The target is a ribosomal subunit interface protein from the Parcubacteria group.

Target sequence: MRITIRQRNFTITPAFRAYMEQKIVRPAERLLASSRDEDLPLFDIEVERTTRHHRKGQVYRVEVNMTIGKKLIRAEATDEDPRSACDLLEEELKREIRSFKTKSRTLVKRGGRKAKSMTRDGGL

Starting minibinder sequence: MSPLEKFLKKKAVKFLEKMLKRMSIEEAENFLKSLKKFSNKDVLEMLSEVSGIPAKKIKLSDEQLKEQRKFSVKTFRKLLKKRAQ

Folding the sequences together gives this model.
């Protein structure tokens, strides 16, 4: 399993990194553990702080691009608290994985509509 | 133990309590494993975050940083045991 983390306008502390791995990587691994696919997931995670200087101050965006085999699942979330953004991202990623698994059982249209990106049609 | 060390330990306890509330027991067990592996630099960055004091202004020796890590590990383990009951 490989995890790549990038940051924009935000310094990821060791405590935040450990939190993010527990919220994003581990739940995804657990949902995928029932698969007989022996490919390990690859995680590409980006954390960005918006530098907007409006009355709201800071907004954090956390994005994950998860690759397993040739399949790509993408999710993102935003919040004013970076750990809350991770919590929201966890739920969004779980939904995308479950949706992808359901669509994979009915991937009859794969021949005509190729998987190009994330959740729209990861194998769909 | 210096007044700074005592202050930082207090801040770390509060931070770790908040972190634990956001985690399942399994997540917290894994976070504890990560915490045990923190280098002195990692500890310094965590203490800076919990205190609001810039890392370069936190004047702790390597041994004091190791003690802060040991304290944080012990604290989180204790909190996790209480929650698992």
């Amino acid at each position: 399993m490989r995890i790549t983390i990038r940051q924009r306008n935000f310094t990821i502390t060791p405590a935040f990194r450990a939190y993010m791995e527990q919220k994003i990587v581990r739940p995804a691994e657990r949902l995928l553990a029932s698969s007989r696919d022996e490919d390990l997931p690859l995680f590409d995670i980006e954390v960005e702080r918006t530098t907007r200087h409006h009355r709201k101050g800071q907004v954090y965006r956390v994005e994950v691009n998860m690759t397993i085999g040739k399949k790509l699942i993408r999710a993102e979330a935003t919040d004013e608290d970076p750990r809350s953004a991770c919590d929201l991202l966890e739920e969004e990623l779980k939904r995308e994985i479950r949706s992808f698994k359901t669509k994979s059982r009915t991937l009859v249209k794969r021949g005509g509509r190729k998987a190009k990106s994330m959740t729209r049609d990861g194998g769909l | 133990m210096s007044p700074l060390e005592k202050f930082l330990k207090k801040k770390a306890v509060k931070f770790l309590e908040k972190m634990l509330k956001r985690m399942s027991i399994e997540e917290a067990e894994n976070f504890l494993k990560s915490l045990k592996k923190f280098s002195n630099k990692d500890v310094l960055e965590m203490l800076s975050e919990v205190s609001g004091i810039p890392a370069k202004k936190i004047k702790l020796s390597d041994e004091q940083l190791k003690e802060q890590r040991k304290f944080s590990v012990k604290t989180f383990r204790k909190l996790l045991k209480k929650r698992a009951q």

All structures and binding outcomes described here are computational predictions, and none has been measured.

The first candidate changes the binder's F to L at position 31 and E to V at position 45, and is predicted to bind far worse than the starting design. Originally, F31 in helix 2 rests against target A15 and A18, and E45 in helix 3 against target P14. The candidate cannot be placed reliably on the target, so neither substitution can be singled out. The starting sequence remains the working design.

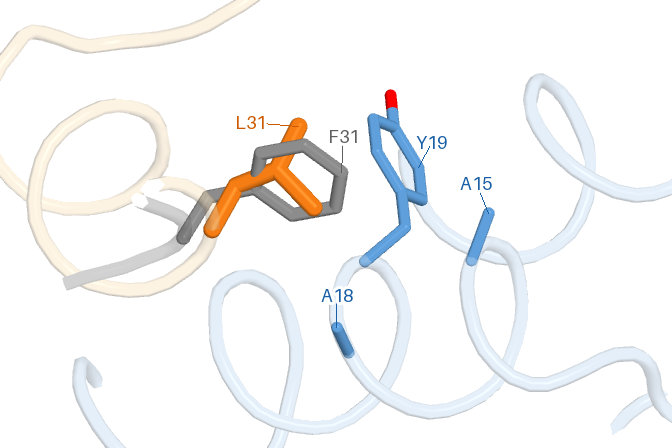
F to L at position 31, overlaid on the earlier pose, with the old side chain gray, the new one orange and target A15, A18 and Y19 blue. Dashes in these pictures mark polar contacts in a single prediction; only those that persist from model to model count as bonds in the text.

Combining E to D at position 27, N to W at position 30 and R to K at position 77 is expected to reduce affinity sharply. Binder E27 forms a salt bridge with target K23, N30 hydrogen-bonds to target Q22, and R77 has no stable contact. No dependable complex emerges; the shorter acid may not reach, or the tryptophan may be too bulky. None is kept.

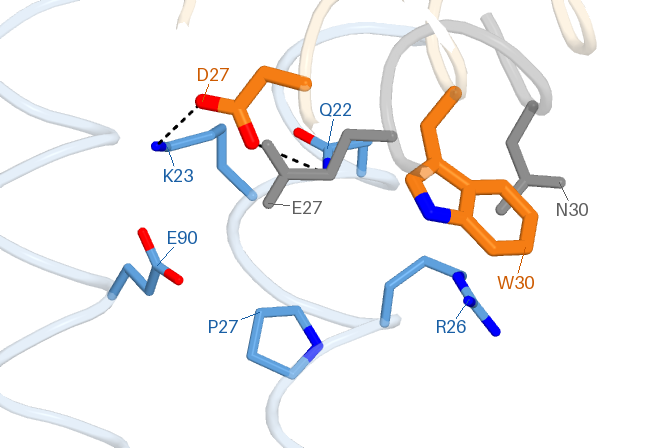
E to D at position 27 and N to W at position 30, with target Q22, K23 and E90.

A candidate with M to F at position 23, E to Q at position 27 and S to N at position 34 is predicted to bind far better and becomes the working design. In the loop after helix 1, M23 touched only target Y19, whereas F23 also reaches target Q22 and K23. Binder Q27 gives up the salt bridge to K23 but hydrogen-bonds to the Q22 backbone and to target E90, which previously faced a like charge. Binder N34 lies against target A18, which serine only grazed, while F31 loses contact with target A15. Broader packing and relief of repulsion plausibly contribute, though their shares cannot be separated.

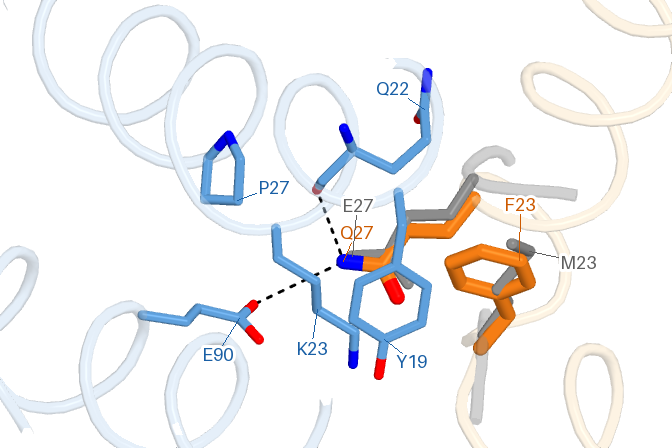
E to Q at position 27 and M to F at position 23, with target Y19, Q22, K23 and E90.

On its own, R to E at position 22 is computed to be highly unfavorable and is dropped. From helix 1, R22 forms salt bridges with target D81 and D87, hydrogen-bonds to target S84, makes a backbone hydrogen bond with target K23 and leans on target Y19 and R83. Glutamate yields no credible binding mode, probably because it brings negative charge to two target acids.

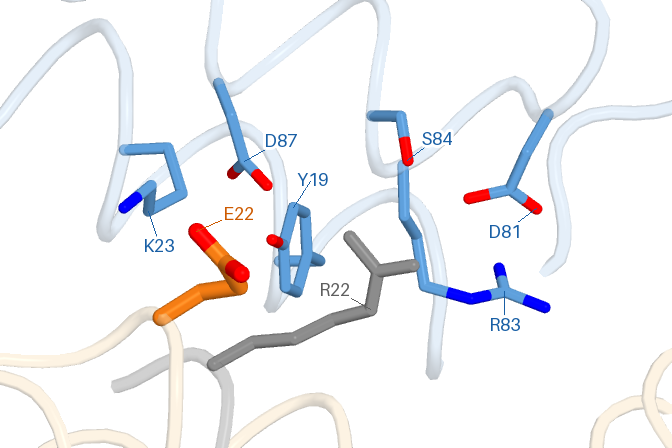
R to E at position 22, with target Y19, D81, R83, S84 and D87.

Changing M to E at position 19 and R to E at position 77 is expected to enhance affinity, and both substitutions carry forward. In helix 1, E19 preserves methionine's contacts with target Y19 and R83 and adds a salt bridge to R83. Position 77, in helix 4, has no lasting target contact before or after, so the new charge pair is the likelier cause, although it is not isolated here.

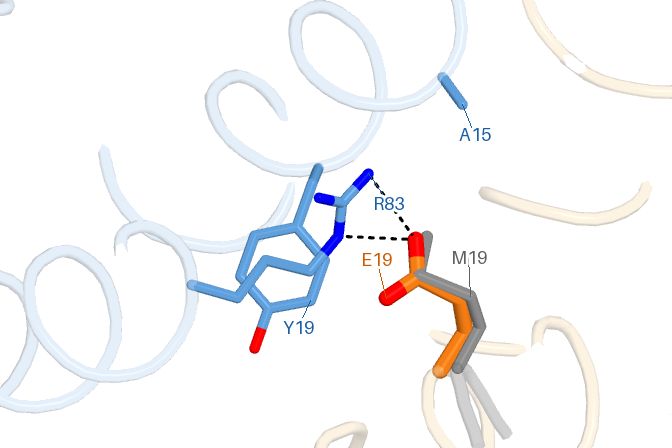
M to E at position 19, with target A15, Y19 and R83.

With R to H at position 22, the binder is predicted to bind worse, so arginine stays. Histidine hydrogen-bonds to target Y19 and D87 and retains the backbone bond with target K23. However, both salt bridges disappear, as do the contacts with target R83 and S84. A shorter, mostly neutral side chain appears to be only a partial replacement.

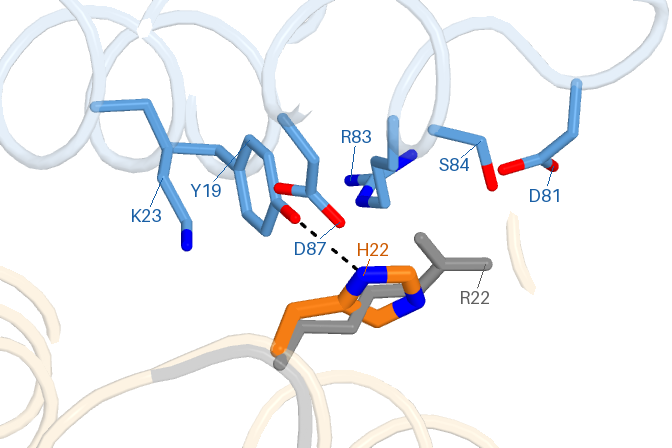
R to H at position 22, with target Y19, K23, D81 and D87.

The next candidate carries E to Y at position 19, R to Y at position 22 and E to A at position 26, a set computed to be strongly unfavorable. It removes the binder's charged partners for target D81, D87 and R30, along with one for target R83. Losing these salt bridges may be why no reliable complex is found. The working design is unchanged.

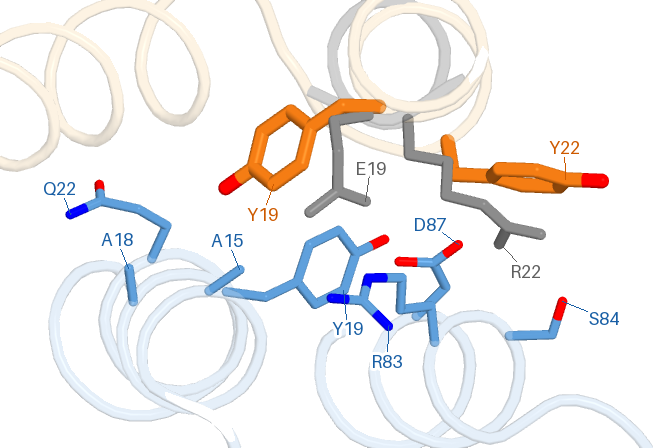
R to Y at position 22 and E to Y at position 19, overlaid on the earlier pose, with target Y19, R83 and D87.

Pairing E to N at position 26 with F to E at position 31 is expected to reduce affinity greatly, and neither is adopted. The candidate's placement is uncertain, but neutral asparagine cannot keep the salt bridge from E26 to target R30. Glutamate would also put a charge where F31 meets the nonpolar target A18.

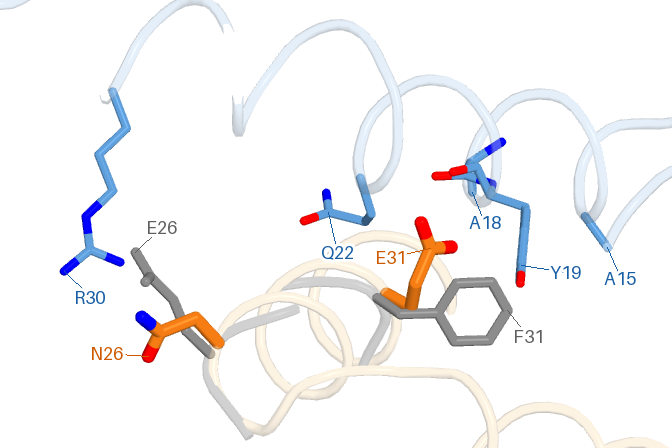
F to E at position 31 and E to N at position 26, overlaid on the earlier pose, with target A15, A18 and R30.

Q to D at position 27 together with N to K at position 34 gives a candidate predicted to bind much worse, which is set aside. No trustworthy structure shows the new contacts. Aspartate could forfeit glutamine's hydrogen bonds and restore repulsion with target E90, while a long, charged lysine may fit poorly against target A18.

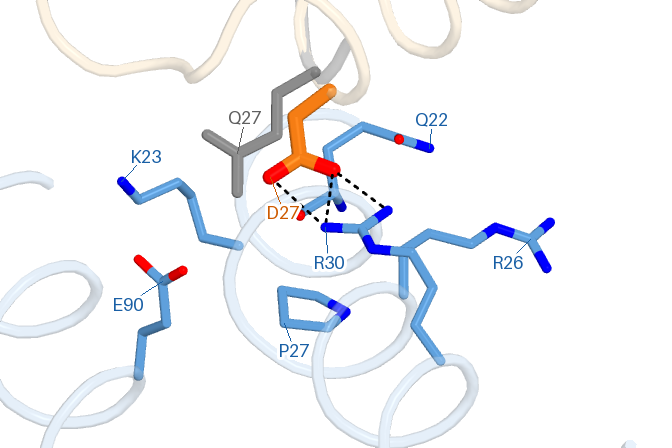
Q to D at position 27, with target Q22, K23 and E90.

Substituting F to I at position 23 and F to V at position 31 is computed to be very unfavorable, so both phenylalanines remain. Their rings cover target Y19, Q22 and K23, and target A18, respectively. The smaller, branched replacements give no well-defined complex, suggesting that hydrophobicity alone is insufficient at one or both sites.

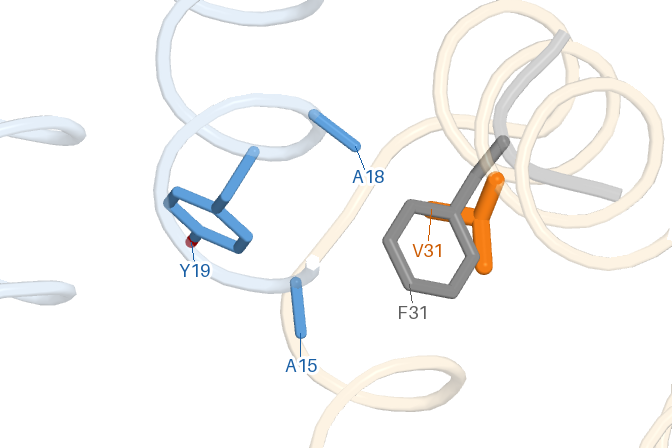
F to V at position 31, overlaid on the earlier pose, with target A15, A18 and Y19.

The single substitution E to R at position 49 is expected to reduce affinity severely and is discarded. In helix 3, E49 hydrogen-bonds to target T13 and forms a salt bridge with target R83. The candidate has no settled position on the target, consistent with attraction to R83 turning into repulsion.

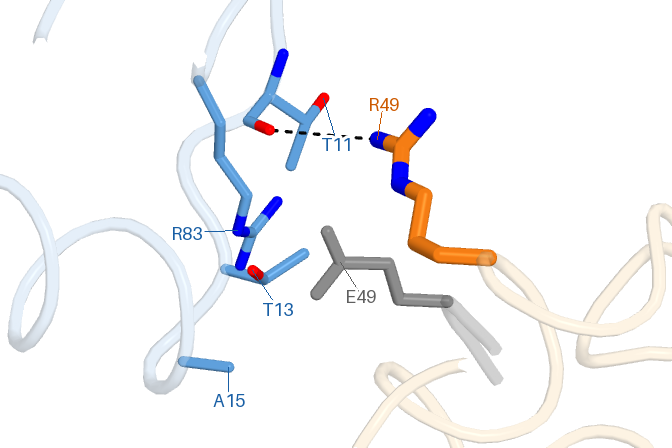
E to R at position 49, with target T13 and R83.

A candidate bearing N to G at position 30 is predicted to bind better and becomes the working design. Asparagine touched and hydrogen-bonded to target Q22; glycine makes a backbone hydrogen bond to it instead. Elsewhere in helix 2, E26 gains packing against target R30 and N34 gains a hydrogen bond to Q22, while Q27 loses contact with target K23. Removing the side chain may let this helix settle more comfortably, despite glycine's usual cost to helix stability.

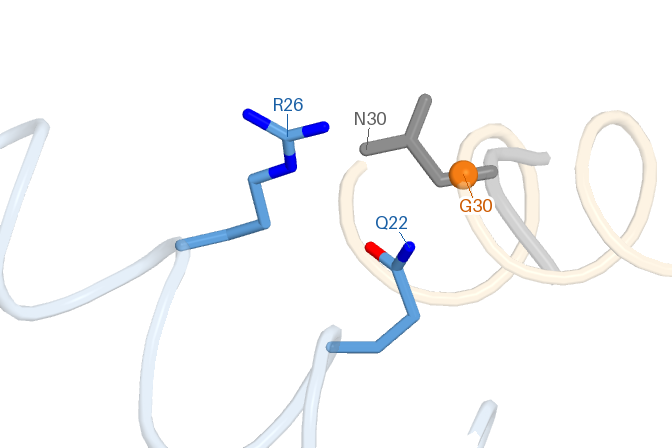
N to G at position 30, with target Q22 and R26.

Together, R to K at position 22, G to S at position 30 and E to P at position 45 are computed to be highly unfavorable and are not retained. Lysine reproduces arginine's contacts, serine hydrogen-bonds to target Q22, and proline touches target T13 as well as P14. Binder E26 and N34 lose the contacts they gained with glycine, but these modest differences do not readily explain so large a decline. Proline may also strain helix 3.

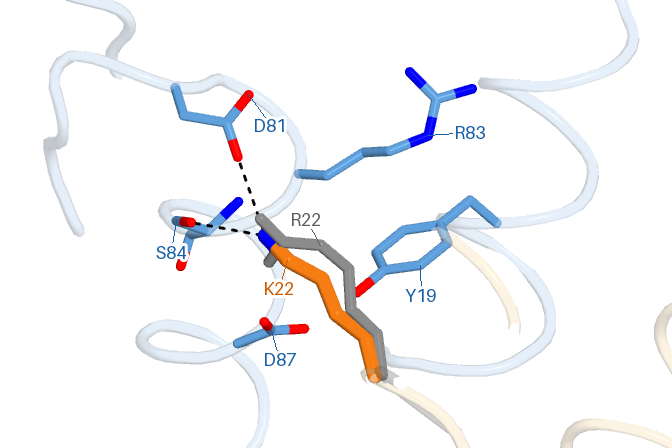
R to K at position 22, with target Y19, D81, S84 and D87.

Introducing F to E at position 15 and F to T at position 23 is expected to reduce affinity markedly, leaving the working design as it is. Binder F15, in helix 1, sits against target A15 and R83, and F23 spans target Y19, Q22 and K23. Smaller polar residues probably sacrifice this packing, though no reliable bound structure is available to show it.

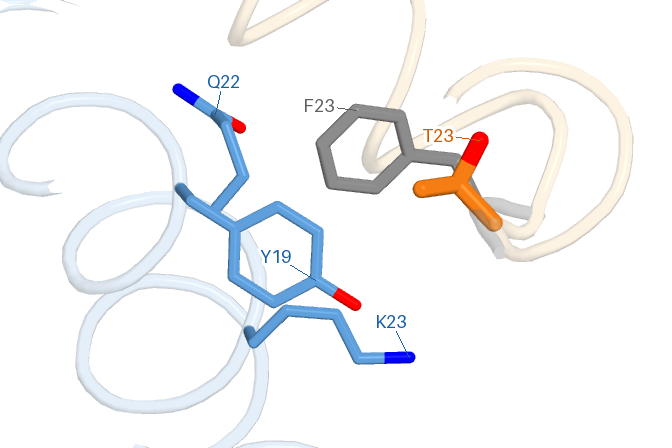
F to T at position 23, overlaid on the earlier pose, with target Y19, Q22 and K23.

With F to I at position 15, Q to E at position 27 and F to Y at position 38, the candidate is predicted to bind far worse and is rejected. Its binding mode is unresolved. Isoleucine removes the ring beside target A15 and R83, glutamate would return an acid near target E90, and tyrosine adds a hydroxyl to a loop residue that meets the nonpolar target P14 and A15. Any of these could contribute.

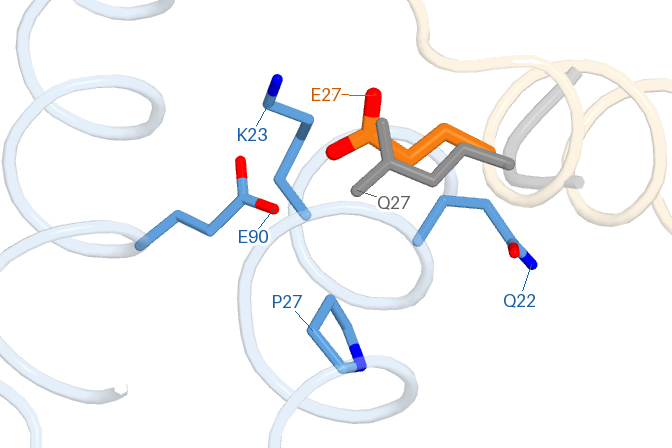
Q to E at position 27, overlaid on the earlier pose, with target Q22, K23 and E90.

E to A at position 19 is computed to be unfavorable, and glutamate is kept. Alanine holds neither the contact with target Y19 nor the salt bridge to target R83. Binder R22 also loses contact with R83, and N34 its hydrogen bond to target Q22. New contacts from binder Q27 to target K23 and binder M46 to target A15 apparently do not compensate.

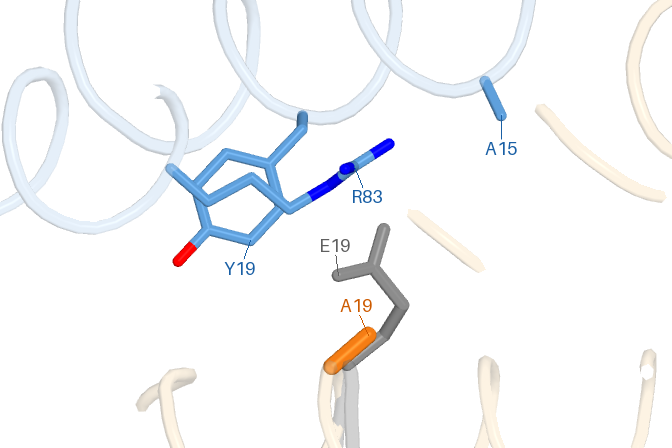
E to A at position 19, with target A15, Y19 and R83.

The best design overall is predicted to bind far better than the start, with a confidently modelled interface. It carries M to E at position 19, M to F at position 23, E to Q at position 27, N to G at position 30, S to N at position 34 and R to E at position 77.

Final sequence: MSPLEKFLKKKAVKFLEKELKRFSIEQAEGFLKNLKKFSNKDVLEMLSEVSGIPAKKIKLSDEQLKEQRKFSVKTFEKLLKKRAQ

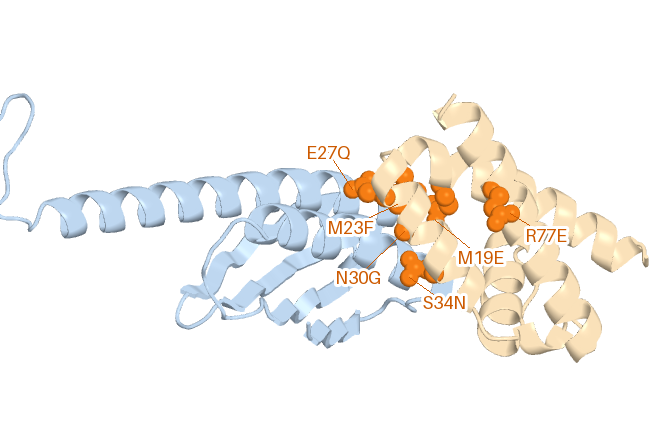
The whole final complex, with the target pale blue, the binder pale orange and side chains that differ from the start as orange spheres.

Against this target, the predictions favor matched charges: arginine at binder position 22 for target D81 and D87, and glutamates at positions 19 and 49 for target R83. Single substitutions support each of these, as well as glycine over asparagine at position 30, beside target Q22. Evidence from combined substitutions favors glutamate at position 26 for target R30, neutral glutamine at 27 for target Q22 and E90, and asparagine at 34 for target A18, E21 and Q22. It likewise favors phenylalanines at positions 15, 23, 31 and 38, covering the target surface around P14, A15, A18 and Y19. The predictions disfavor charge reversal at positions 22 and 49, histidine at 22 and alanine at 19. Less directly, they argue against an acid at 27, smaller or polar replacements for the phenylalanines, a bulky residue at 30 and proline at 45.